# Tuning a minibinder against dihydroneopterin aldolase

The target is 7,8-dihydroneopterin aldolase from Flammeovirgaceae: MGKIKLDGIEFFAYHGFYKSERQVGRKFGVDLEVSTDFTKAAEEDSLEETINYEDLYKTIKTEMENPVHLLEFLANNICKKILELFPNVIEVTITLKKYNPPIGGICHSAGVTLSRSREAI

The starting design is a 65-residue minibinder: MEKQVEMLKEAIENFNAGSEQDVFLVKSLLSMILAYVVKNQDKELDKELNELYGEWMKKVDEQEQ

Backbone model:
Amino acid sequence: MGKIKLDGIEFFAYHGFYKSERQVGRKFGVDLEVSTDFTKAAEEDSLEETINYEDLYKTIKTEMENPVHLLEFLANNICKKILELFPNVIEVTITLKKYNPPIGGICHSAGVTLSRSREAI
Amino acid sequence: MEKQVEMLKEAIENFNAGSEQDVFLVKSLLSMILAYVVKNQDKELDKELNELYGEWMKKVDEQEQ
Repeated sequence: MGKIKLDGIEFFAYHGFYKSERQVGRKFGVDLEVSTDFTKAAEEDSLEETINYEDLYKTIKTEMENPVHLLEFLANNICKKILELFPNVIEVTITLKKYNPPIGGICHSAGVTLSRSREAI
Repeated sequence: MEKQVEMLKEAIENFNAGSEQDVFLVKSLLSMILAYVVKNQDKELDKELNELYGEWMKKVDEQEQ
């Protein structure tokens, strides 16, 4: 089982429950990890060739450009899209962070972590 | 989980964006059902949940006008 990770991705995006959040925007952080079976690609450094991290990033970027109200659903949508577009991915884990969240106090970030697996056949 | 989905439908129907209790209830039910969907890989509930989420987002936007 091999893993590809994209850590520390940052976007300025317009997600949030409050209208002011969706009008003003803020910084979001994204960490993504995908798992795949190395068996077919084991003889080379070909994991990167079988799962292109630039395409993973593009998929994340596209979803981050579509404002949503709840981070959990954004995370779920990204995971589902990754599984759809990358047949070799067995499991995907994403962490989304909203910086400086509107929670009535000083908080650096609030976030969610979600994992989804491809169904066994 | 049918009871939780019914509670979610009612909570969305009666939703008042100015009520912290309504916001908390809907967000809690959405998160609970989503966790169940992910754990059990329930495709039919996944579709229904996303439709209800979309309805809720529309209601939030309408009440902001």

The target site combines loop residues (F17, H69, L70) with a helical face (E72, F73, N76, K80). K19 and R22 flank one end, and a strand carrying L114 and R116 runs into a loop at the other. The binder meets this surface mainly with its second and third helices.

Every structure and binding outcome here comes from prediction, not measurement. Each mutant is made from the best design so far, the current lead, and compared with it.

## 1. L49F

L49F is predicted to weaken binding. The binder's L49, in helix 3, rests against target F73, whereas the phenylalanine mutant finds no reliable binding pose. The larger, rigid ring may not fit there, so the starting design remains the lead.

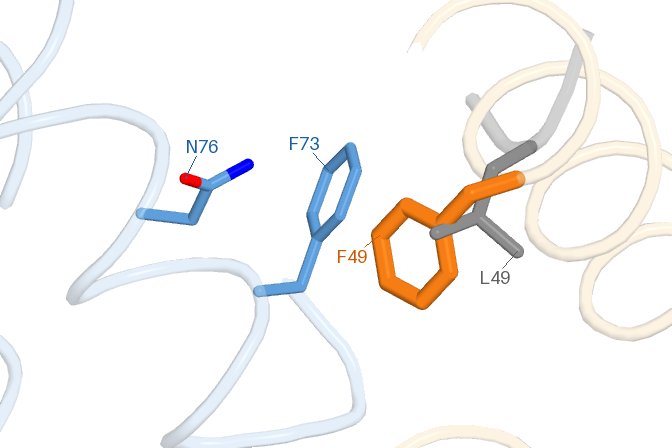
L49F beside target F73 and N76, with the old side chain gray, the new one orange and target residues blue. Here and below, any dashes link polar atoms that lie close in one sampled model; the text follows the consensus of the predictions, so the two can differ.

## 2. M57E

M57E outperforms the starting design in silico by a wide margin. Methionine, in binder helix 3, only lies against target H69. Glutamate keeps that contact and adds hydrogen bonds to the histidine's side chain and backbone. A carboxylate is a good acceptor, which probably explains the gain, even as binder L30 loses touch with target L70. This mutant becomes the current lead.

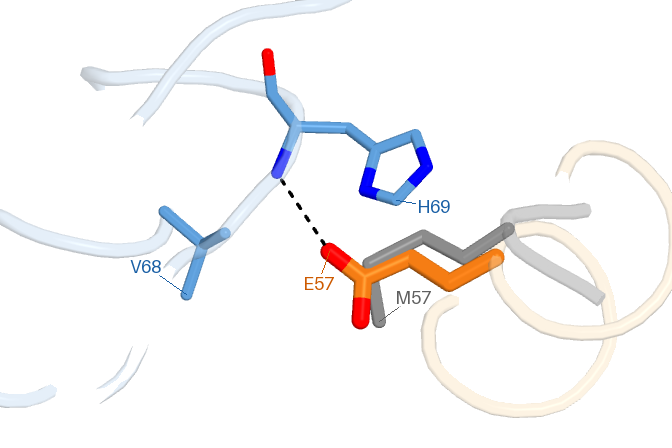
M57E with target V68 and H69.

## 3. V38W, K43N and E57N

Together, V38W, K43N and E57N are predicted to weaken binding severely. In the lead, binder V38 in helix 2 touches target R116, K43 in helix 3 forms a salt bridge with target E119, and E57 hydrogen bonds to target H69. The swaps add bulk and remove charges, and no dependable complex emerges. The blame cannot be divided among them, and none is kept.

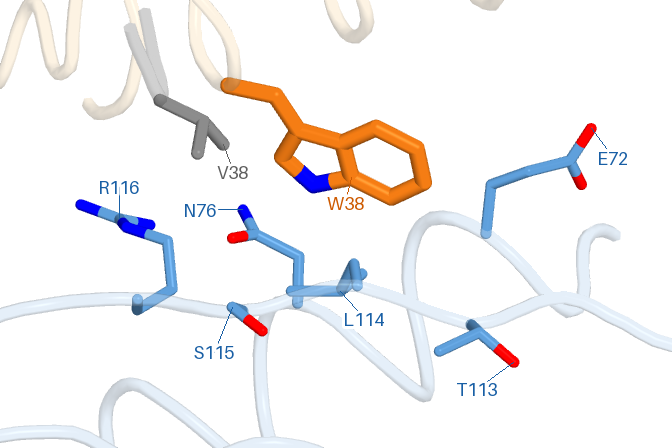
V38W near target E72, N76 and the strand from T113 to R116.

## 4. E64K

E64K underperforms badly in silico and is dropped. Binder E64, at the end of helix 3, lies against target K19 and forms a salt bridge with target R22. Lysine merely grazes target F17, Y18 and K19. Reversing the charge removes the salt bridge and likely suits this positive patch poorly.

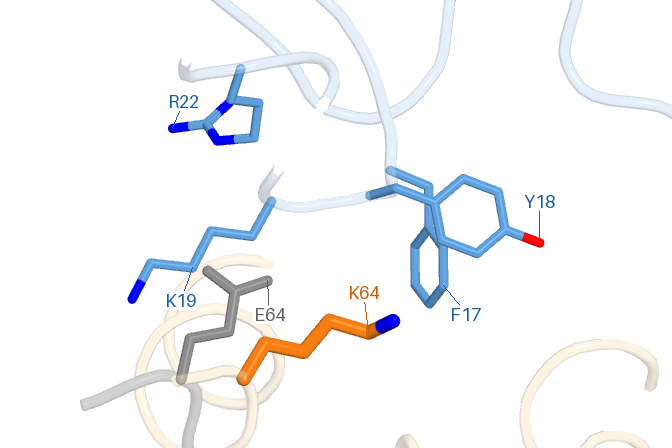
E64K with target F17, Y18, K19 and R22.

## 5. A17Y, A35S and Q41N

The combination of A17Y, A35S and Q41N is predicted to strengthen binding. In a binder loop, A17 has no lasting contact, but tyrosine reaches the ring of target F17. Binder position 35, in helix 2, stays out of steady contact either way.

In another binder loop, Q41 hydrogen bonds to the target's S117 backbone. Asparagine keeps that bond, adds others to target R116 and the R118 backbone, and rests on target A120. Meanwhile, binder K43 loses its salt bridge with target E119. Either the aromatic contact or the new hydrogen bonds could explain the gain, since no swap is tested alone. All three enter the current lead.

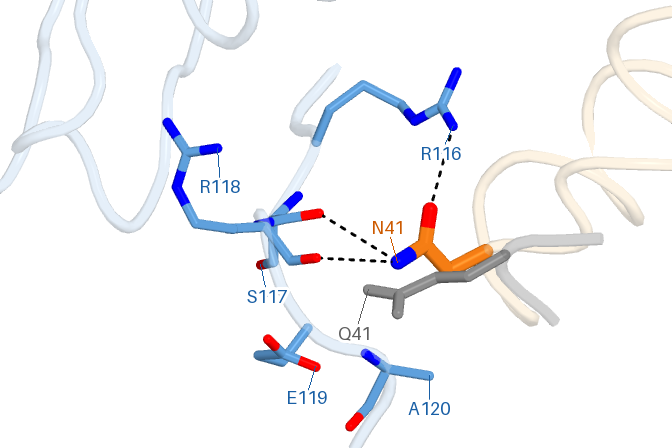
Q41N beside the target segment from R116 to A120.

## 6. N40Y

N40Y leaves predicted binding essentially unchanged. Binder N40, in helix 2, only brushes target A120, and tyrosine makes no lasting contact. The position seems to contribute little, and the lead keeps asparagine.

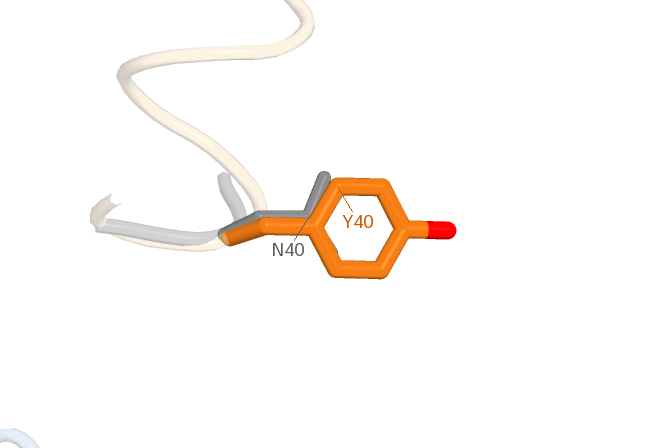
N40Y, with no target residue close enough to be drawn.

## 7. L30K

With L30K, binding is predicted to weaken sharply. Binder L30, in helix 2, sits against target F73, while the lysine mutant has no convincing pose. Burying a charge in this hydrophobic contact is probably costly, so leucine stays.

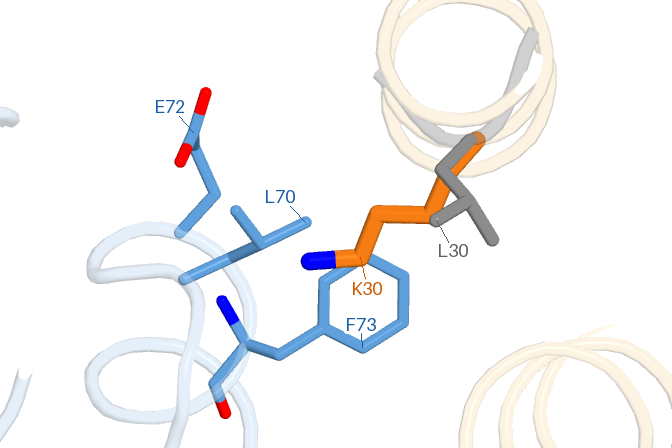
L30K laid onto the earlier design's pose, near target L70, E72 and F73.

## 8. D61Q

D61Q underperforms the current lead in silico and is discarded. Binder D61, in helix 3, forms a salt bridge with target R22 and a hydrogen bond with target H69. Neutral glutamine still touches the histidine but makes neither bond, suggesting that contact alone cannot replace the carboxylate.

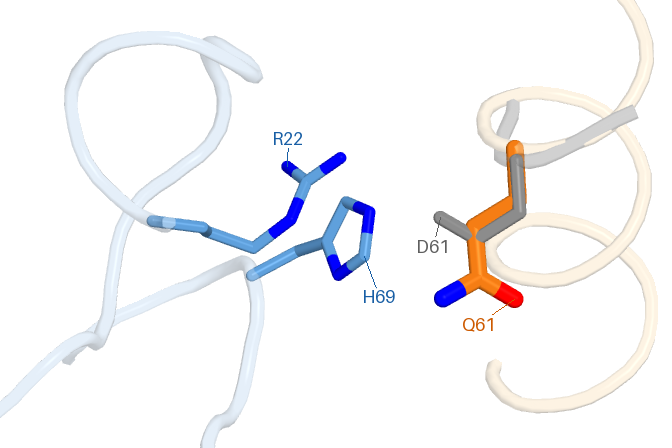
D61Q with target R22 and H69.

## 9. D61S

D61S is also predicted to weaken binding. Serine scarcely reaches target R22 and H69, and the aspartate's bonds again disappear. With both a longer and a shorter neutral residue falling short, the negative charge looks important. The binder keeps D61.

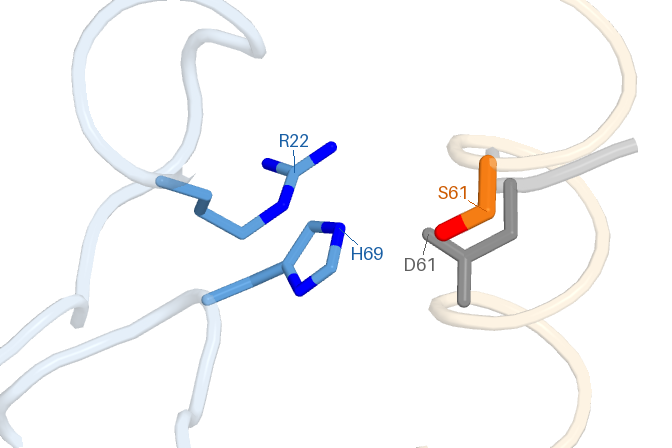
D61S with target R22 and H69.

## 10. E64L

E64L falls far behind the current lead in silico. Leucine cannot pair with target R22 as glutamate does, and it only skims target F17 and K19. Binder D61 loses its own salt bridge to R22 as well. Removing the charge at 64 thus appears damaging even without reversing it, and the swap is rejected.

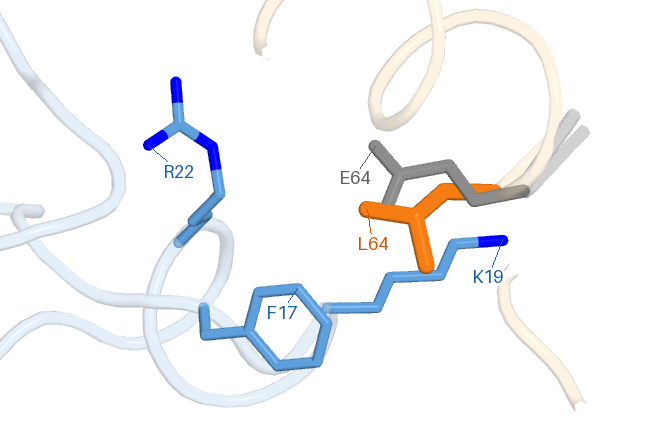
E64L with target F17, K19 and R22.

## 11. L34V

L34V is predicted to weaken binding greatly. Binder L34, in helix 2, nestles among target E72, F73 and N76, but the shorter valine touches N76 and K80 instead.

Other contacts rearrange. Binder K27 trades target F17 for a salt bridge with target E72, and binder E64 gains a hydrogen bond to the target's K19 backbone. Binder N41 loses its bonds to target R116 and R118. Leucine's reach may help seat the whole helix, and it is retained.

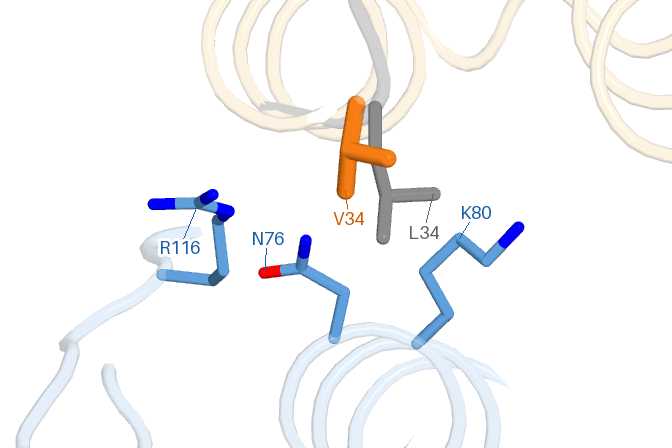
L34V, with the old binder laid onto the new pose, near target N76, K80 and R116.

## 12. L34F, N40E and W56Y

In silico, the mutant carrying L34F, N40E and W56Y heavily underperforms. It enlarges the binder residue facing target E72, F73 and N76, puts a charge at peripheral position 40, and shrinks the helix 3 tryptophan that covers target F17 and L70. No trustworthy pose results. Disturbed hydrophobic packing is plausible, but no single swap can be blamed, and the lead is unchanged.

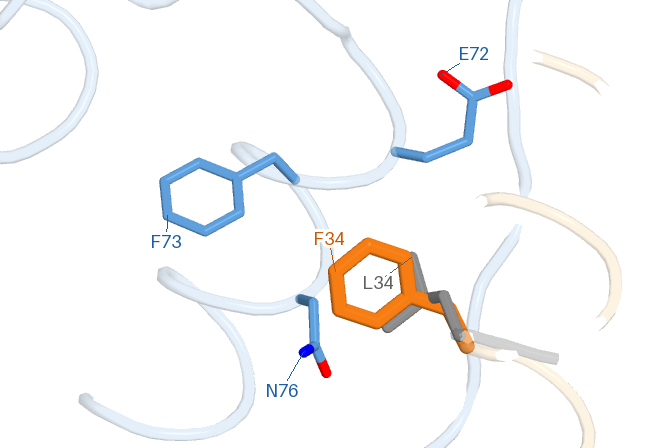
L34F with target E72, F73 and N76.

## 13. L34K, D46R and E64N

L34K, D46R and E64N are jointly predicted to weaken binding drastically. Lysine brings charge to the binder position beside target F73. Arginine replaces binder D46, the helix 3 salt bridge partner of target K80 and R116, and asparagine removes the charge that pairs with target R22. The complex cannot be modelled reliably. Any of these swaps could contribute, and all are discarded.

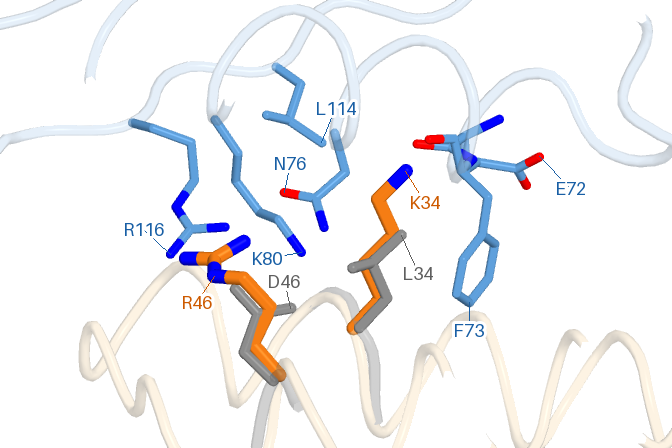
L34K and D46R laid onto the earlier design's pose, near target E72, F73, N76, K80, L114 and R116.

## 14. L49E

For L49E, the prediction is much weaker binding. Glutamate replaces the binder leucine that touches target F73, and no credible pose remains. Together with L49F, this suggests that the position needs both nonpolar character and a suitable size. Leucine stays.

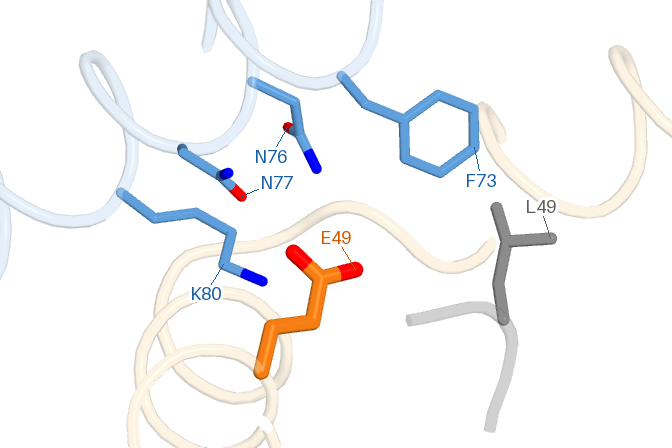
L49E laid onto the earlier design's pose, near target F73, N76, N77 and K80.

## 15. N50D

N50D outperforms the current lead in silico. Binder N50, in helix 3, only brushes target F73, N76, N77 and K80. Aspartate has nearly the same shape but forms a salt bridge with K80, the likely source of the gain. Binder Y53 also picks up contact with target V68, while binder N41 loses its hydrogen bond to target R116. The swap is carried forward.

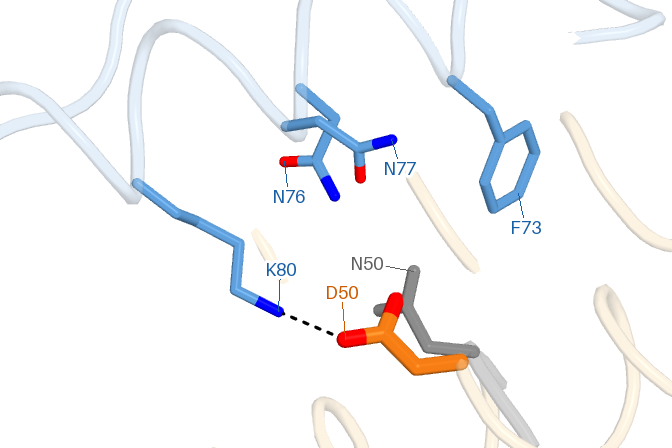
N50D with target F73, N76, N77 and K80.

## 16. E64R

E64R is predicted to weaken binding substantially. Arginine still touches target K19 and gains a hydrogen bond to the target's F17 backbone, but it places positive charge beside target R22. Binder D61 loses its salt bridge there too, amid other shifts in packing. As with lysine and leucine, nothing appears to compensate for the missing carboxylate, so the lead keeps E64.

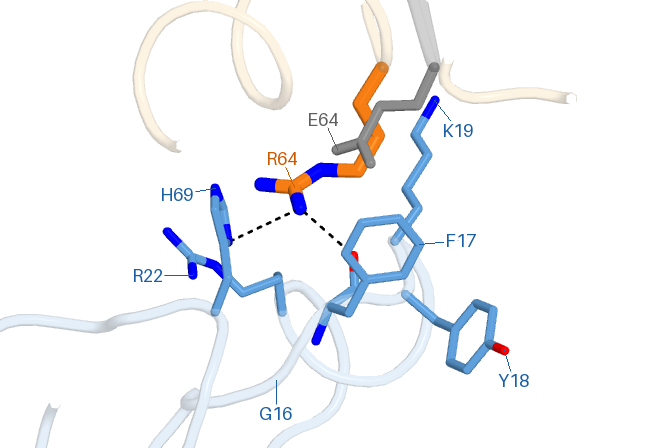
E64R with target G16 through K19, R22 and H69.

## 17. L30F

L30F underperforms by a large margin in silico and is not kept. Like leucine, phenylalanine touches target F73, so that contact does not explain the result. Elsewhere, binder K27, L34 and Y53 lose contact with target F17, E72 and V68, respectively, while binder F15 gains target F17 and binder W56 gains target H69. The bulkier ring may nudge the helices into a poorer fit.

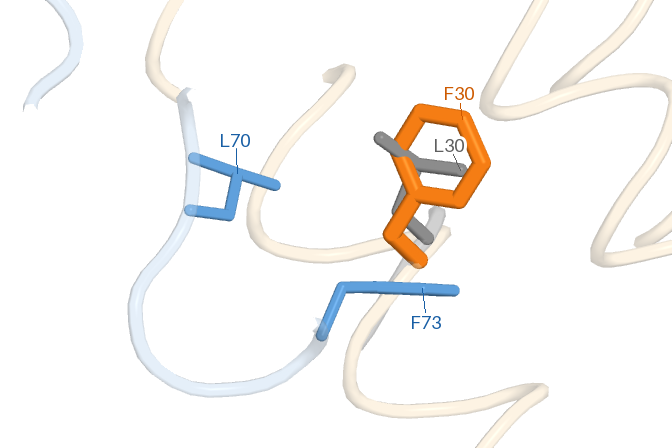
L30F with target L70 and F73.

## The resulting design

The best design is mutant 15, which carries A17Y, A35S, Q41N, N50D and M57E: MEKQVEMLKEAIENFNYGSEQDVFLVKSLLSMILSYVVKNNDKELDKELDELYGEWEKKVDEQEQ

It far outperforms the starting design in silico, and its interface is predicted with confidence.

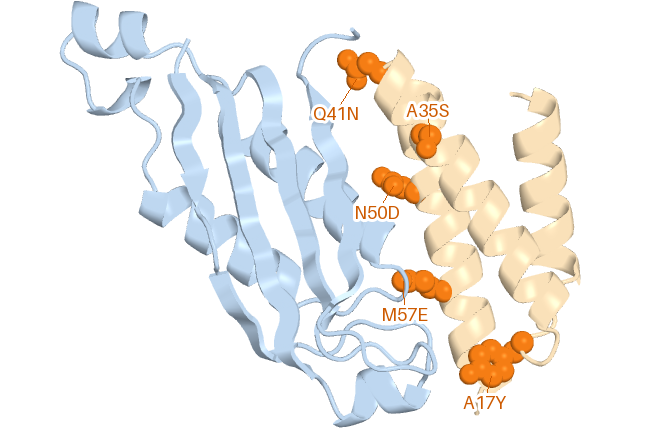
The whole final complex, with the target pale blue, the binder pale orange and side chains that differ from the start shown as orange spheres.

## What this target wants from a binder

The predictions favor a closely fitted hydrophobic center, with leucines at binder positions 30, 34 and 49 around target F73. Binder Y17, V23, Y53, W56 and V60 extend the packing over target F17 and L70, and Y53 also hydrogen bonds to the loop backbone. Binder S31 bonds to target E72, and N41 to the target's R118 backbone. None of these supporting residues is tested alone.

Around that center, the predictions favor acidic side chains along binder helix 3: D46 facing target K80 and R116, D50 facing K80, E57 bonding to H69, and D61 and E64 pairing with R22. Single swaps support all of these except D46.

They argue against charging or resizing the central leucines, neutralizing binder position 61, and putting a positive or hydrophobic residue at 64. A new contact is worth little if it comes at the cost of the central fit or a well-placed carboxylate.